# Interface substitutions in a nanobody designed against a beta flower domain protein

The starting design was a 126-residue nanobody (VHH) directed at a 4-fold beta flower domain-containing protein from a Chitinophagaceae bacterium.

Target sequence: MYPIINQQQKVIAYFYHHMIIDNSLQQVMGIVLGDIVYGYHNKPVGKLLHGNFRNADGKLLGMIADEHLHLQPSTDEMKHYIVQGWQIVMQVKDHTAMWVKEVSQWHQESITEVLMNHFPIGLALAVD

Starting nanobody sequence: DVQLVESGGGLVQAGGSLRLSCAASGFTISDSNTYWGRQAPGKGREWVSGIDGEYGPTAYASSVKGRFTISRDNAKNTLYLQMNNLKPEDTALYYCVKAKTDDPFLAFRSDDNNYWGQGTQVTVSS

Backbone model:
Amino acid sequence: MYPIINQQQKVIAYFYHHMIIDNSLQQVMGIVLGDIVYGYHNKPVGKLLHGNFRNADGKLLGMIADEHLHLQPSTDEMKHYIVQGWQIVMQVKDHTAMWVKEVSQWHQESITEVLMNHFPIGLALAVD
Amino acid sequence: DVQLVESGGGLVQAGGSLRLSCAASGFTISDSNTYWGRQAPGKGREWVSGIDGEYGPTAYASSVKGRFTISRDNAKNTLYLQMNNLKPEDTALYYCVKAKTDDPFLAFRSDDNNYWGQGTQVTVSS
Repeated sequence: MYPIINQQQKVIAYFYHHMIIDNSLQQVMGIVLGDIVYGYHNKPVGKLLHGNFRNADGKLLGMIADEHLHLQPSTDEMKHYIVQGWQIVMQVKDHTAMWVKEVSQWHQESITEVLMNHFPIGLALAVD
Repeated sequence: DVQLVESGGGLVQAGGSLRLSCAASGFTISDSNTYWGRQAPGKGREWVSGIDGEYGPTAYASSVKGRFTISRDNAKNTLYLQMNNLKPEDTALYYCVKAKTDDPFLAFRSDDNNYWGQGTQVTVSS
């Protein structure tokens, strides 16, 4: 797994196999479809461009760290994650191209905070 | 060459059942992400069900969950869709789909990311 870091270089989530996985390694919070980021809402959250997560205004939400490639999920964890990722992708209705400029400014909310705003209550209660 | 040949479609009354088959060649079905898609008259293609090749979990569109079951027979290199309690809204051309990559989510991208069969017609009368 690849750590996702905030502006303070703290690990806030993990990226693996097109999935954004929470810091506790319990849940898929979002997926990347092509370069477009989706959570559990049917609208895009932003893009992953050149290792950087960005909102629609191009502001930074998180960065994939270069130096931490050591975390590997188990087969059982991957089965669990992929089912959650499919729940997200099945709700995608408007998968169209979008343009996102790359600016140096950070957004106030991180990628995990933005994704949590779309997290369904029923799925949160089903967390093991 | 990748080939996907669907069969098992037909005319059935509402509440009935059908089993679709997809004979795959040119690849090993257990190593690939494979899906069933459908297209109703005058509508776009929609995702129905998928099975992950590497890890094996299945998923379903909400409209078919609990009624449809995806499975595969790796020895026959064949994908199946068991469709129970069929409704007129299930009337469509059903396609077997193979992803071109190991990305588990590309079913919702362009057709260029997938191989598609020719389809088998399912017609559900009221």

All structures and changes in binding were predicted computationally, and none was measured. Residues are numbered sequentially along each chain, not by an antibody convention.

The nanobody sat against a helical stretch of the target and its neighbouring strands and loops. In CDR2, Asp52, Tyr55, Pro57 and Ala59 lay along the target's helical surface from Thr75 to Trp86, while framework Trp47 rested on target Met90. In CDR3, Phe105 nestled among target His18, Met19, Ile31, Gly85, Trp86 and Val89, and Phe108 covered target Val89 and Met90. From the same loop, Asp103 met target His18, the Pro104 backbone hydrogen-bonded to target Trp86, and Arg109 reached target Leu33 and Gly34.

## 1. D52N

The CDR2 substitution D52N greatly improved predicted binding, and the variant became the incumbent, the best design so far. Asn52 lay against target Ile82 and Trp86 just as aspartate had, while binder Phe105 lost contact with target Val89 and binder Arg109 with target Leu33. These contacts do not explain the gain. A plausible inference is that a neutral amide of similar size was less costly to bury against nonpolar side chains than a carboxylate.

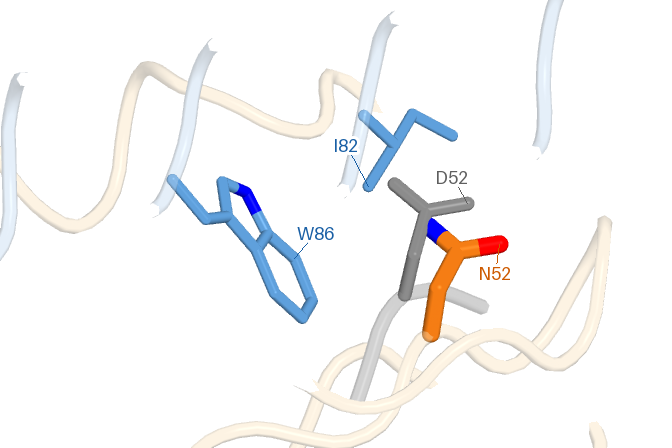
D52N beside target Ile82 and Trp86, with the old side chain in gray, the new one in orange and target residues in blue. In every panel, a dashed line is a polar contact in that particular model; the text counts only contacts that most of the models share.

## 2. Y35L

With Y35L in CDR1, predicted binding was sharply reduced, so tyrosine was retained. Both side chains touched target Trp86. In the variant, however, binder Phe108 left that tryptophan and binder Arg109 left target Gly34, although binder Phe105 gained target Ile82. The tyrosine ring may have supported the arrangement of CDR3 in a way that the shorter, branched leucine could not.

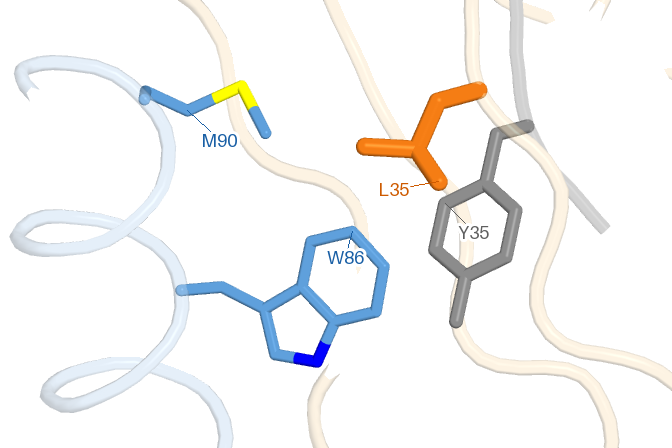
Y35L shown with target Trp86 and Met90.

## 3. D103Y

D103Y in CDR3 greatly reduced predicted binding and was not kept. In the incumbent, Asp103 hydrogen-bonded to target His18. Tyrosine instead leaned on target His18 and Leu33 and bonded to the backbone of target Gly34. Binder Pro104 and Phe105 gained contacts, but Asn52 lost target Trp86, and Phe108 lost target Val89 and Met90. The bulky ring apparently could not compensate for the missing histidine bond and the disturbed packing along the helix.

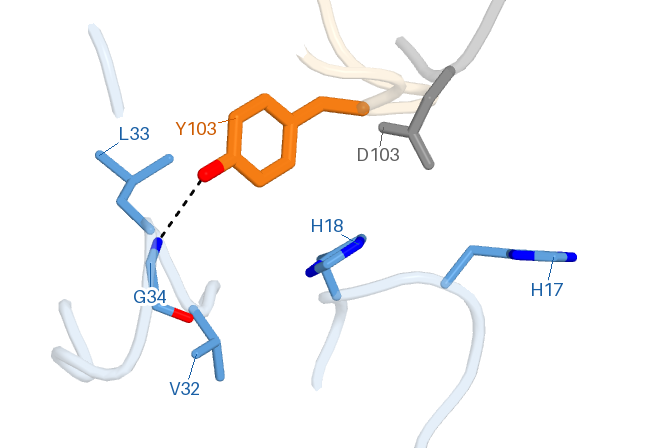
D103Y with target His17, His18, Val32, Leu33 and Gly34.

## 4. F108H

Predicted binding was strongly reduced by F108H in CDR3, and the incumbent stood. Histidine touched the same target residues as phenylalanine: Trp86, Val89 and Met90. A smaller, more polar ring probably suited this hydrophobic patch less well even while occupying it. Nearby contacts also changed, with binder Tyr35 parting from target Trp86 and binder Pro104 from target Ile82.

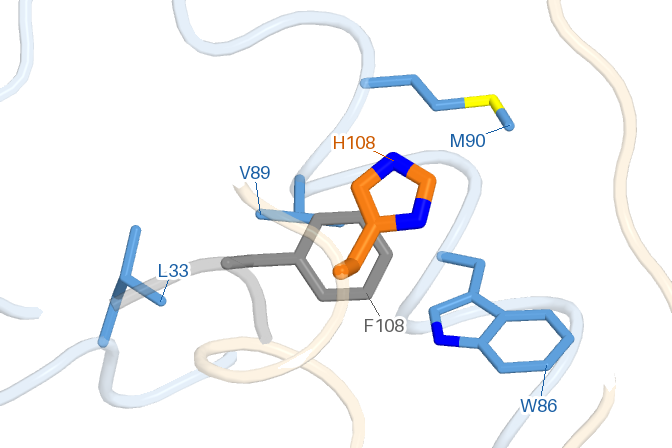
F108H among target Leu33, Trp86, Val89 and Met90.

## 5. D103S

The D103S variant showed much reduced predicted binding and was set aside. Serine still touched target His18 but lacked the hydrogen bond made by aspartate, and the nanobody shifted on the target. Despite new contacts elsewhere, binder Asn52 and the Pro104 backbone lost their interactions with target Trp86, and binder Phe105 left target His18. This suggests that the aspartate helped to position the wider interface.

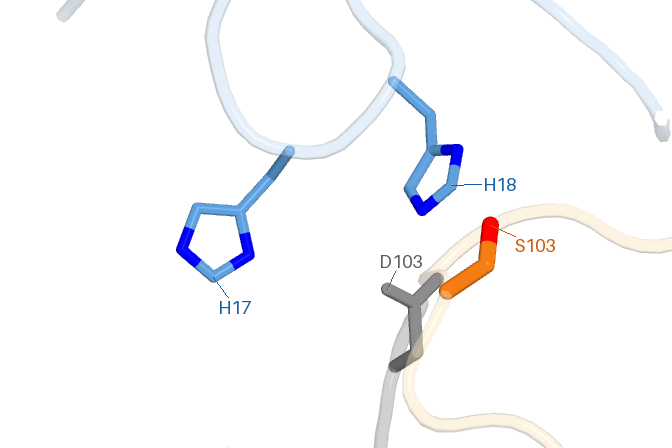
D103S next to target His17 and His18.

## 6. R109E

R109E, a charge reversal in CDR3, improved predicted binding and joined D52N in the incumbent. Arginine had simply rested against target Gly34. Glutamate hydrogen-bonded to the backbone of that glycine and lay against target Leu33, while binder Pro104 gained packing against target Trp86. A carboxylate can accept a hydrogen bond from a backbone amide, which an arginine side chain cannot, and this may account for the gain.

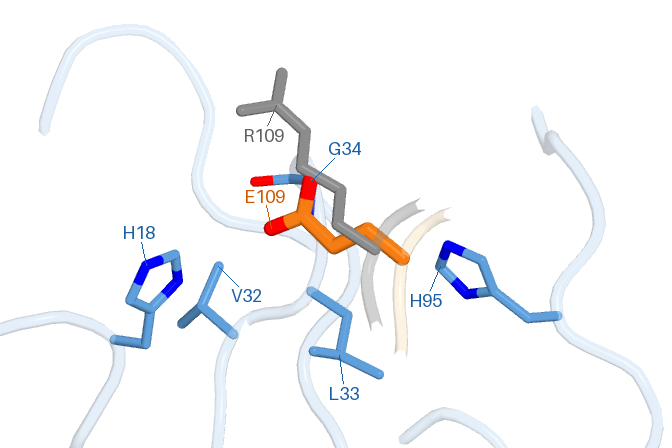
R109E with target His18, Val32, Leu33, Gly34 and His95.

## 7. D103G

Removing the side chain with D103G greatly reduced predicted binding, so aspartate stayed. Whereas Asp103 had hydrogen-bonded to target His18, the glycine variant could not be placed reliably on the target, and its contacts could not be interpreted. Loss of that bond and added flexibility in CDR3 are both possible causes.

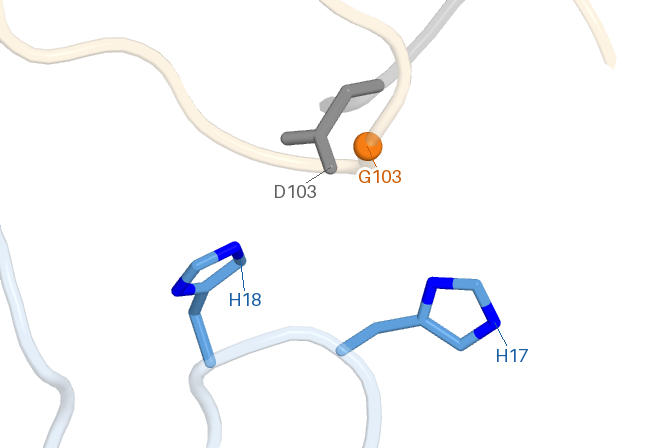
The site of D103G near target His17 and His18.

## 8. P57F

Predicted binding was improved by P57F in CDR2, which was carried forward with D52N and R109E. Proline had contacted target Lys79, Ile82 and Val83, and phenylalanine exchanged Lys79 for Trp86. Further away, binder Glu46 formed a salt bridge with target Lys93, and the backbones of binder Tyr60 and Glu109 bonded to target Gln91 and His95, respectively. Some packing was lost, including that of binder Tyr55 against target Thr75. The larger ring may have covered the nonpolar helix face better while letting the framework settle closer.

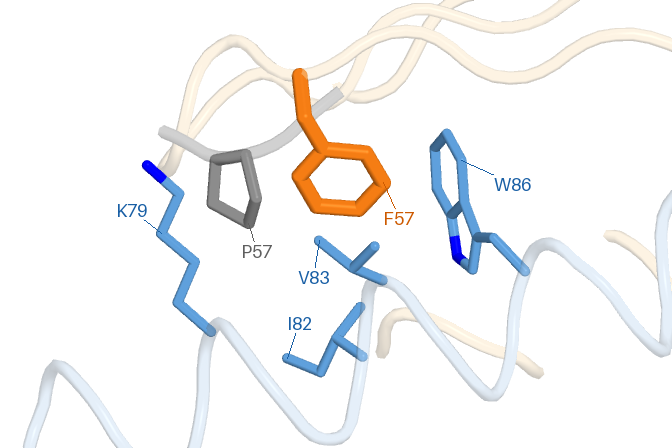
P57F alongside target Lys79, Ile82, Val83 and Trp86.

## 9. N33D

N33D in CDR1 left predicted binding essentially unchanged and was not adopted. Aspartate touched target Trp86 as asparagine had, and binder Ala59 regained contact with target Met90. Although binder positions 33 and 52 both bordered the tryptophan, charge seemed to matter less here, perhaps because this side chain had more access to water.

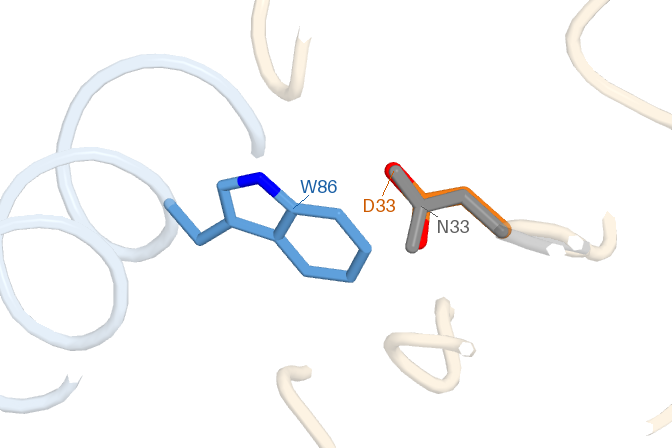
N33D beside target Trp86.

## 10. E109K

With E109K, predicted binding was greatly reduced, and glutamate was kept. In the incumbent, Glu109 lay against target Leu33, hydrogen-bonded to target His18 and the Gly34 backbone, and bonded through its own backbone to target His95. Lysine only grazed target Gly34 and His95. Together with the earlier arginine comparison, this suggests that the site favored an acidic hydrogen-bond acceptor over a positively charged donor.

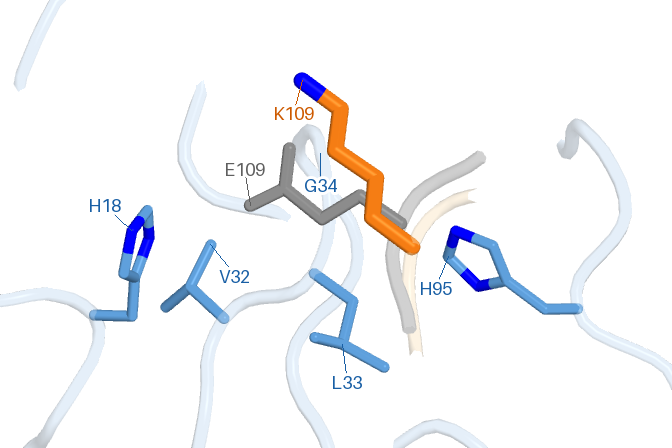
E109K with target His18, Val32, Leu33, Gly34 and His95.

## 11. L106E

Predicted binding was about unchanged after L106E in CDR3, so the incumbent remained. Leucine had made only marginal contact with target His18, and glutamate found no consistent partner. Binder Tyr35 and Ala59 picked up target Met90, while the binder's Glu109 backbone lost its bond to target His95. Position 106 probably tolerated so different a side chain because it contributed little to the interface.

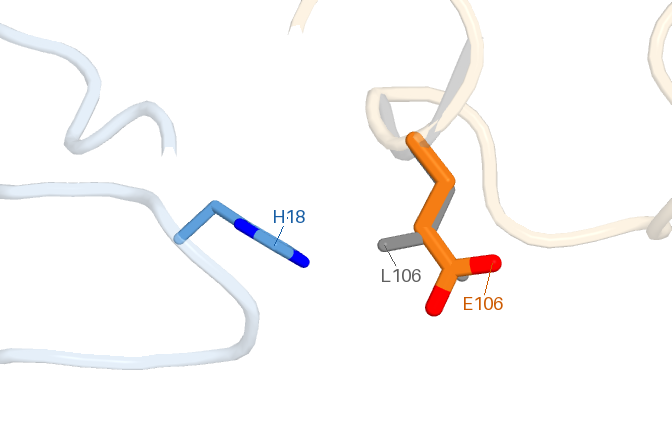
L106E shown with target His18.

## 12. Y55F

The CDR2 variant Y55F had effectively unchanged predicted binding and was not carried forward. Phenylalanine preserved the contacts of tyrosine with target Lys79 and Ile82 and added target Thr75, while binder Glu109 gained packing against target Gly34. The ring therefore appeared to supply the useful contact, with little contribution from the hydroxyl group.

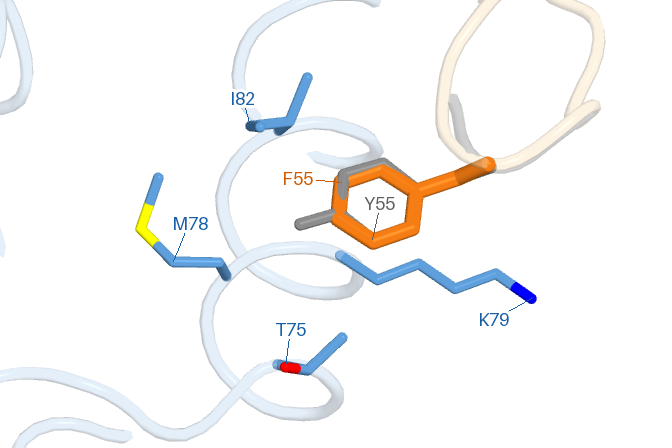
Y55F with target Thr75, Met78, Lys79 and Ile82.

## 13. F57L

F57L reduced predicted binding, leaving phenylalanine in place. Leucine held on to target Ile82 and Val83 but touched Lys79 instead of Trp86, the pattern seen earlier with proline. Among other changes, the binder's Tyr60 backbone lost its bond to target Gln91. Hydrophobicity alone thus seemed insufficient, since only the aromatic residue tried here reached the tryptophan.

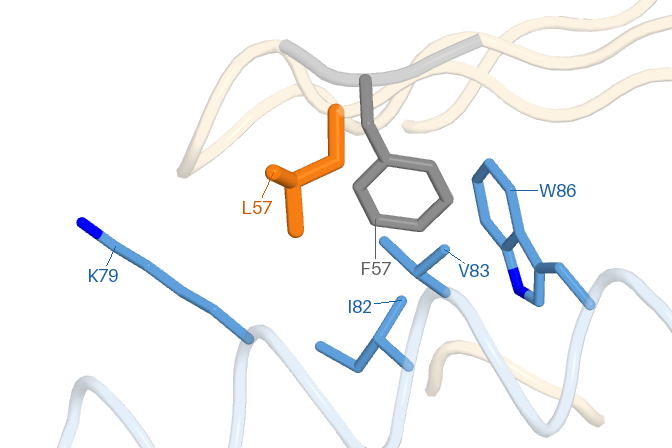
F57L alongside target Lys79, Ile82, Val83 and Trp86.

## 14. F108I

Predicted binding was sharply reduced in the F108I variant, which was discarded. Phe108 had spanned target Leu33, Trp86, Val89 and Met90, whereas isoleucine touched only target Leu33 and Val92. The salt bridge from binder Glu46 to target Lys93 also disappeared, as did the contact of binder Phe57 with target Trp86. A shorter, beta-branched side chain was apparently unable to bridge the target's strand and helix.

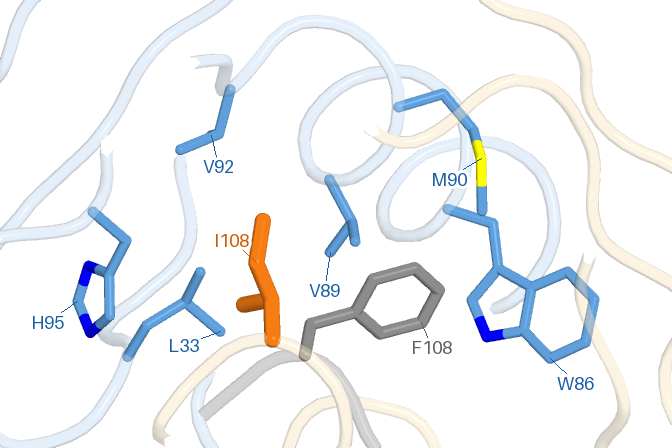
F108I among target Leu33, Trp86, Val89, Met90, Val92 and His95.

## 15. F108L

F108L greatly reduced predicted binding, and the incumbent was again retained. Of the target residues covered by phenylalanine, leucine kept only Val89, which binder Phe105 no longer touched. Beta-branching alone was therefore unlikely to explain the isoleucine result. Taken with histidine, these variants point to a need for a side chain that is broad, aromatic and nonpolar.

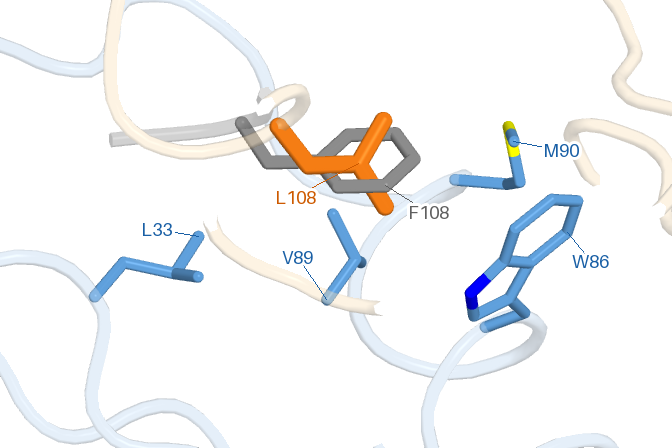
F108L among target Leu33, Trp86, Val89 and Met90.

## 16. N52F

After N52F, predicted binding was strongly reduced, so asparagine stayed. In this incumbent Asn52 touched target Trp86, and phenylalanine reached target Ile82 as well. However, binder Tyr55 lost that isoleucine, and the binder's Glu109 backbone lost its bond to target His95. The ring may have crowded its neighbours, implying that position 52 favored a compact side chain as well as a neutral one.

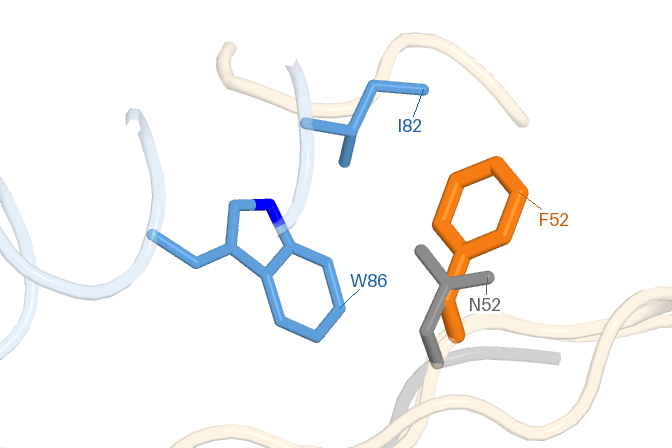
N52F beside target Ile82 and Trp86.

## The final design

The best design overall was variant 8, which carried D52N, P57F and R109E. Its predicted binding was greatly improved over that of the starting nanobody, and its interface was modelled with confidence.

Final nanobody sequence: DVQLVESGGGLVQAGGSLRLSCAASGFTISDSNTYWGRQAPGKGREWVSGINGEYGFTAYASSVKGRFTISRDNAKNTLYLQMNNLKPEDTALYYCVKAKTDDPFLAFESDDNNYWGQGTQVTVSS

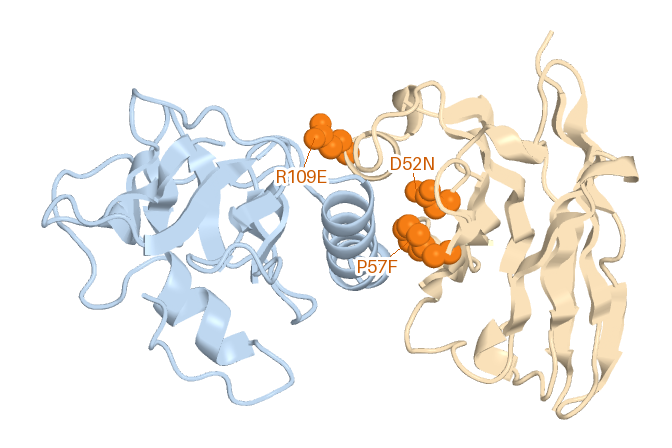
The whole final complex, with the target in pale blue, the binder in pale orange and the side chains that differ from the start as orange spheres.

## What the target wants from a binder

The predictions favored aromatic coverage of the hydrophobic surface around target Trp86. Binder Phe57 covered target Ile82, Val83 and Trp86, and binder Phe108 linked target Leu33 to Trp86, Val89 and Met90. Beside the same tryptophan, tyrosine was preferred to leucine at binder position 35, and a compact, neutral asparagine did best at position 52. Binder Phe105 also made extensive contacts, although it was never substituted.

Near target His18 and Gly34, the predictions favored acidic hydrogen-bond acceptors in CDR3: Asp103 for the histidine, and Glu109 for both the histidine and the glycine backbone. Binder positions 33, 55 and 106 each tolerated the one substitution tried, without benefit.

On this computed evidence, a binder should avoid negative charge or bulk at position 52, smaller aliphatic residues at 35, 57 and 108, a polar ring at 108, loss of the carboxylate at 103, and positive charge at 109.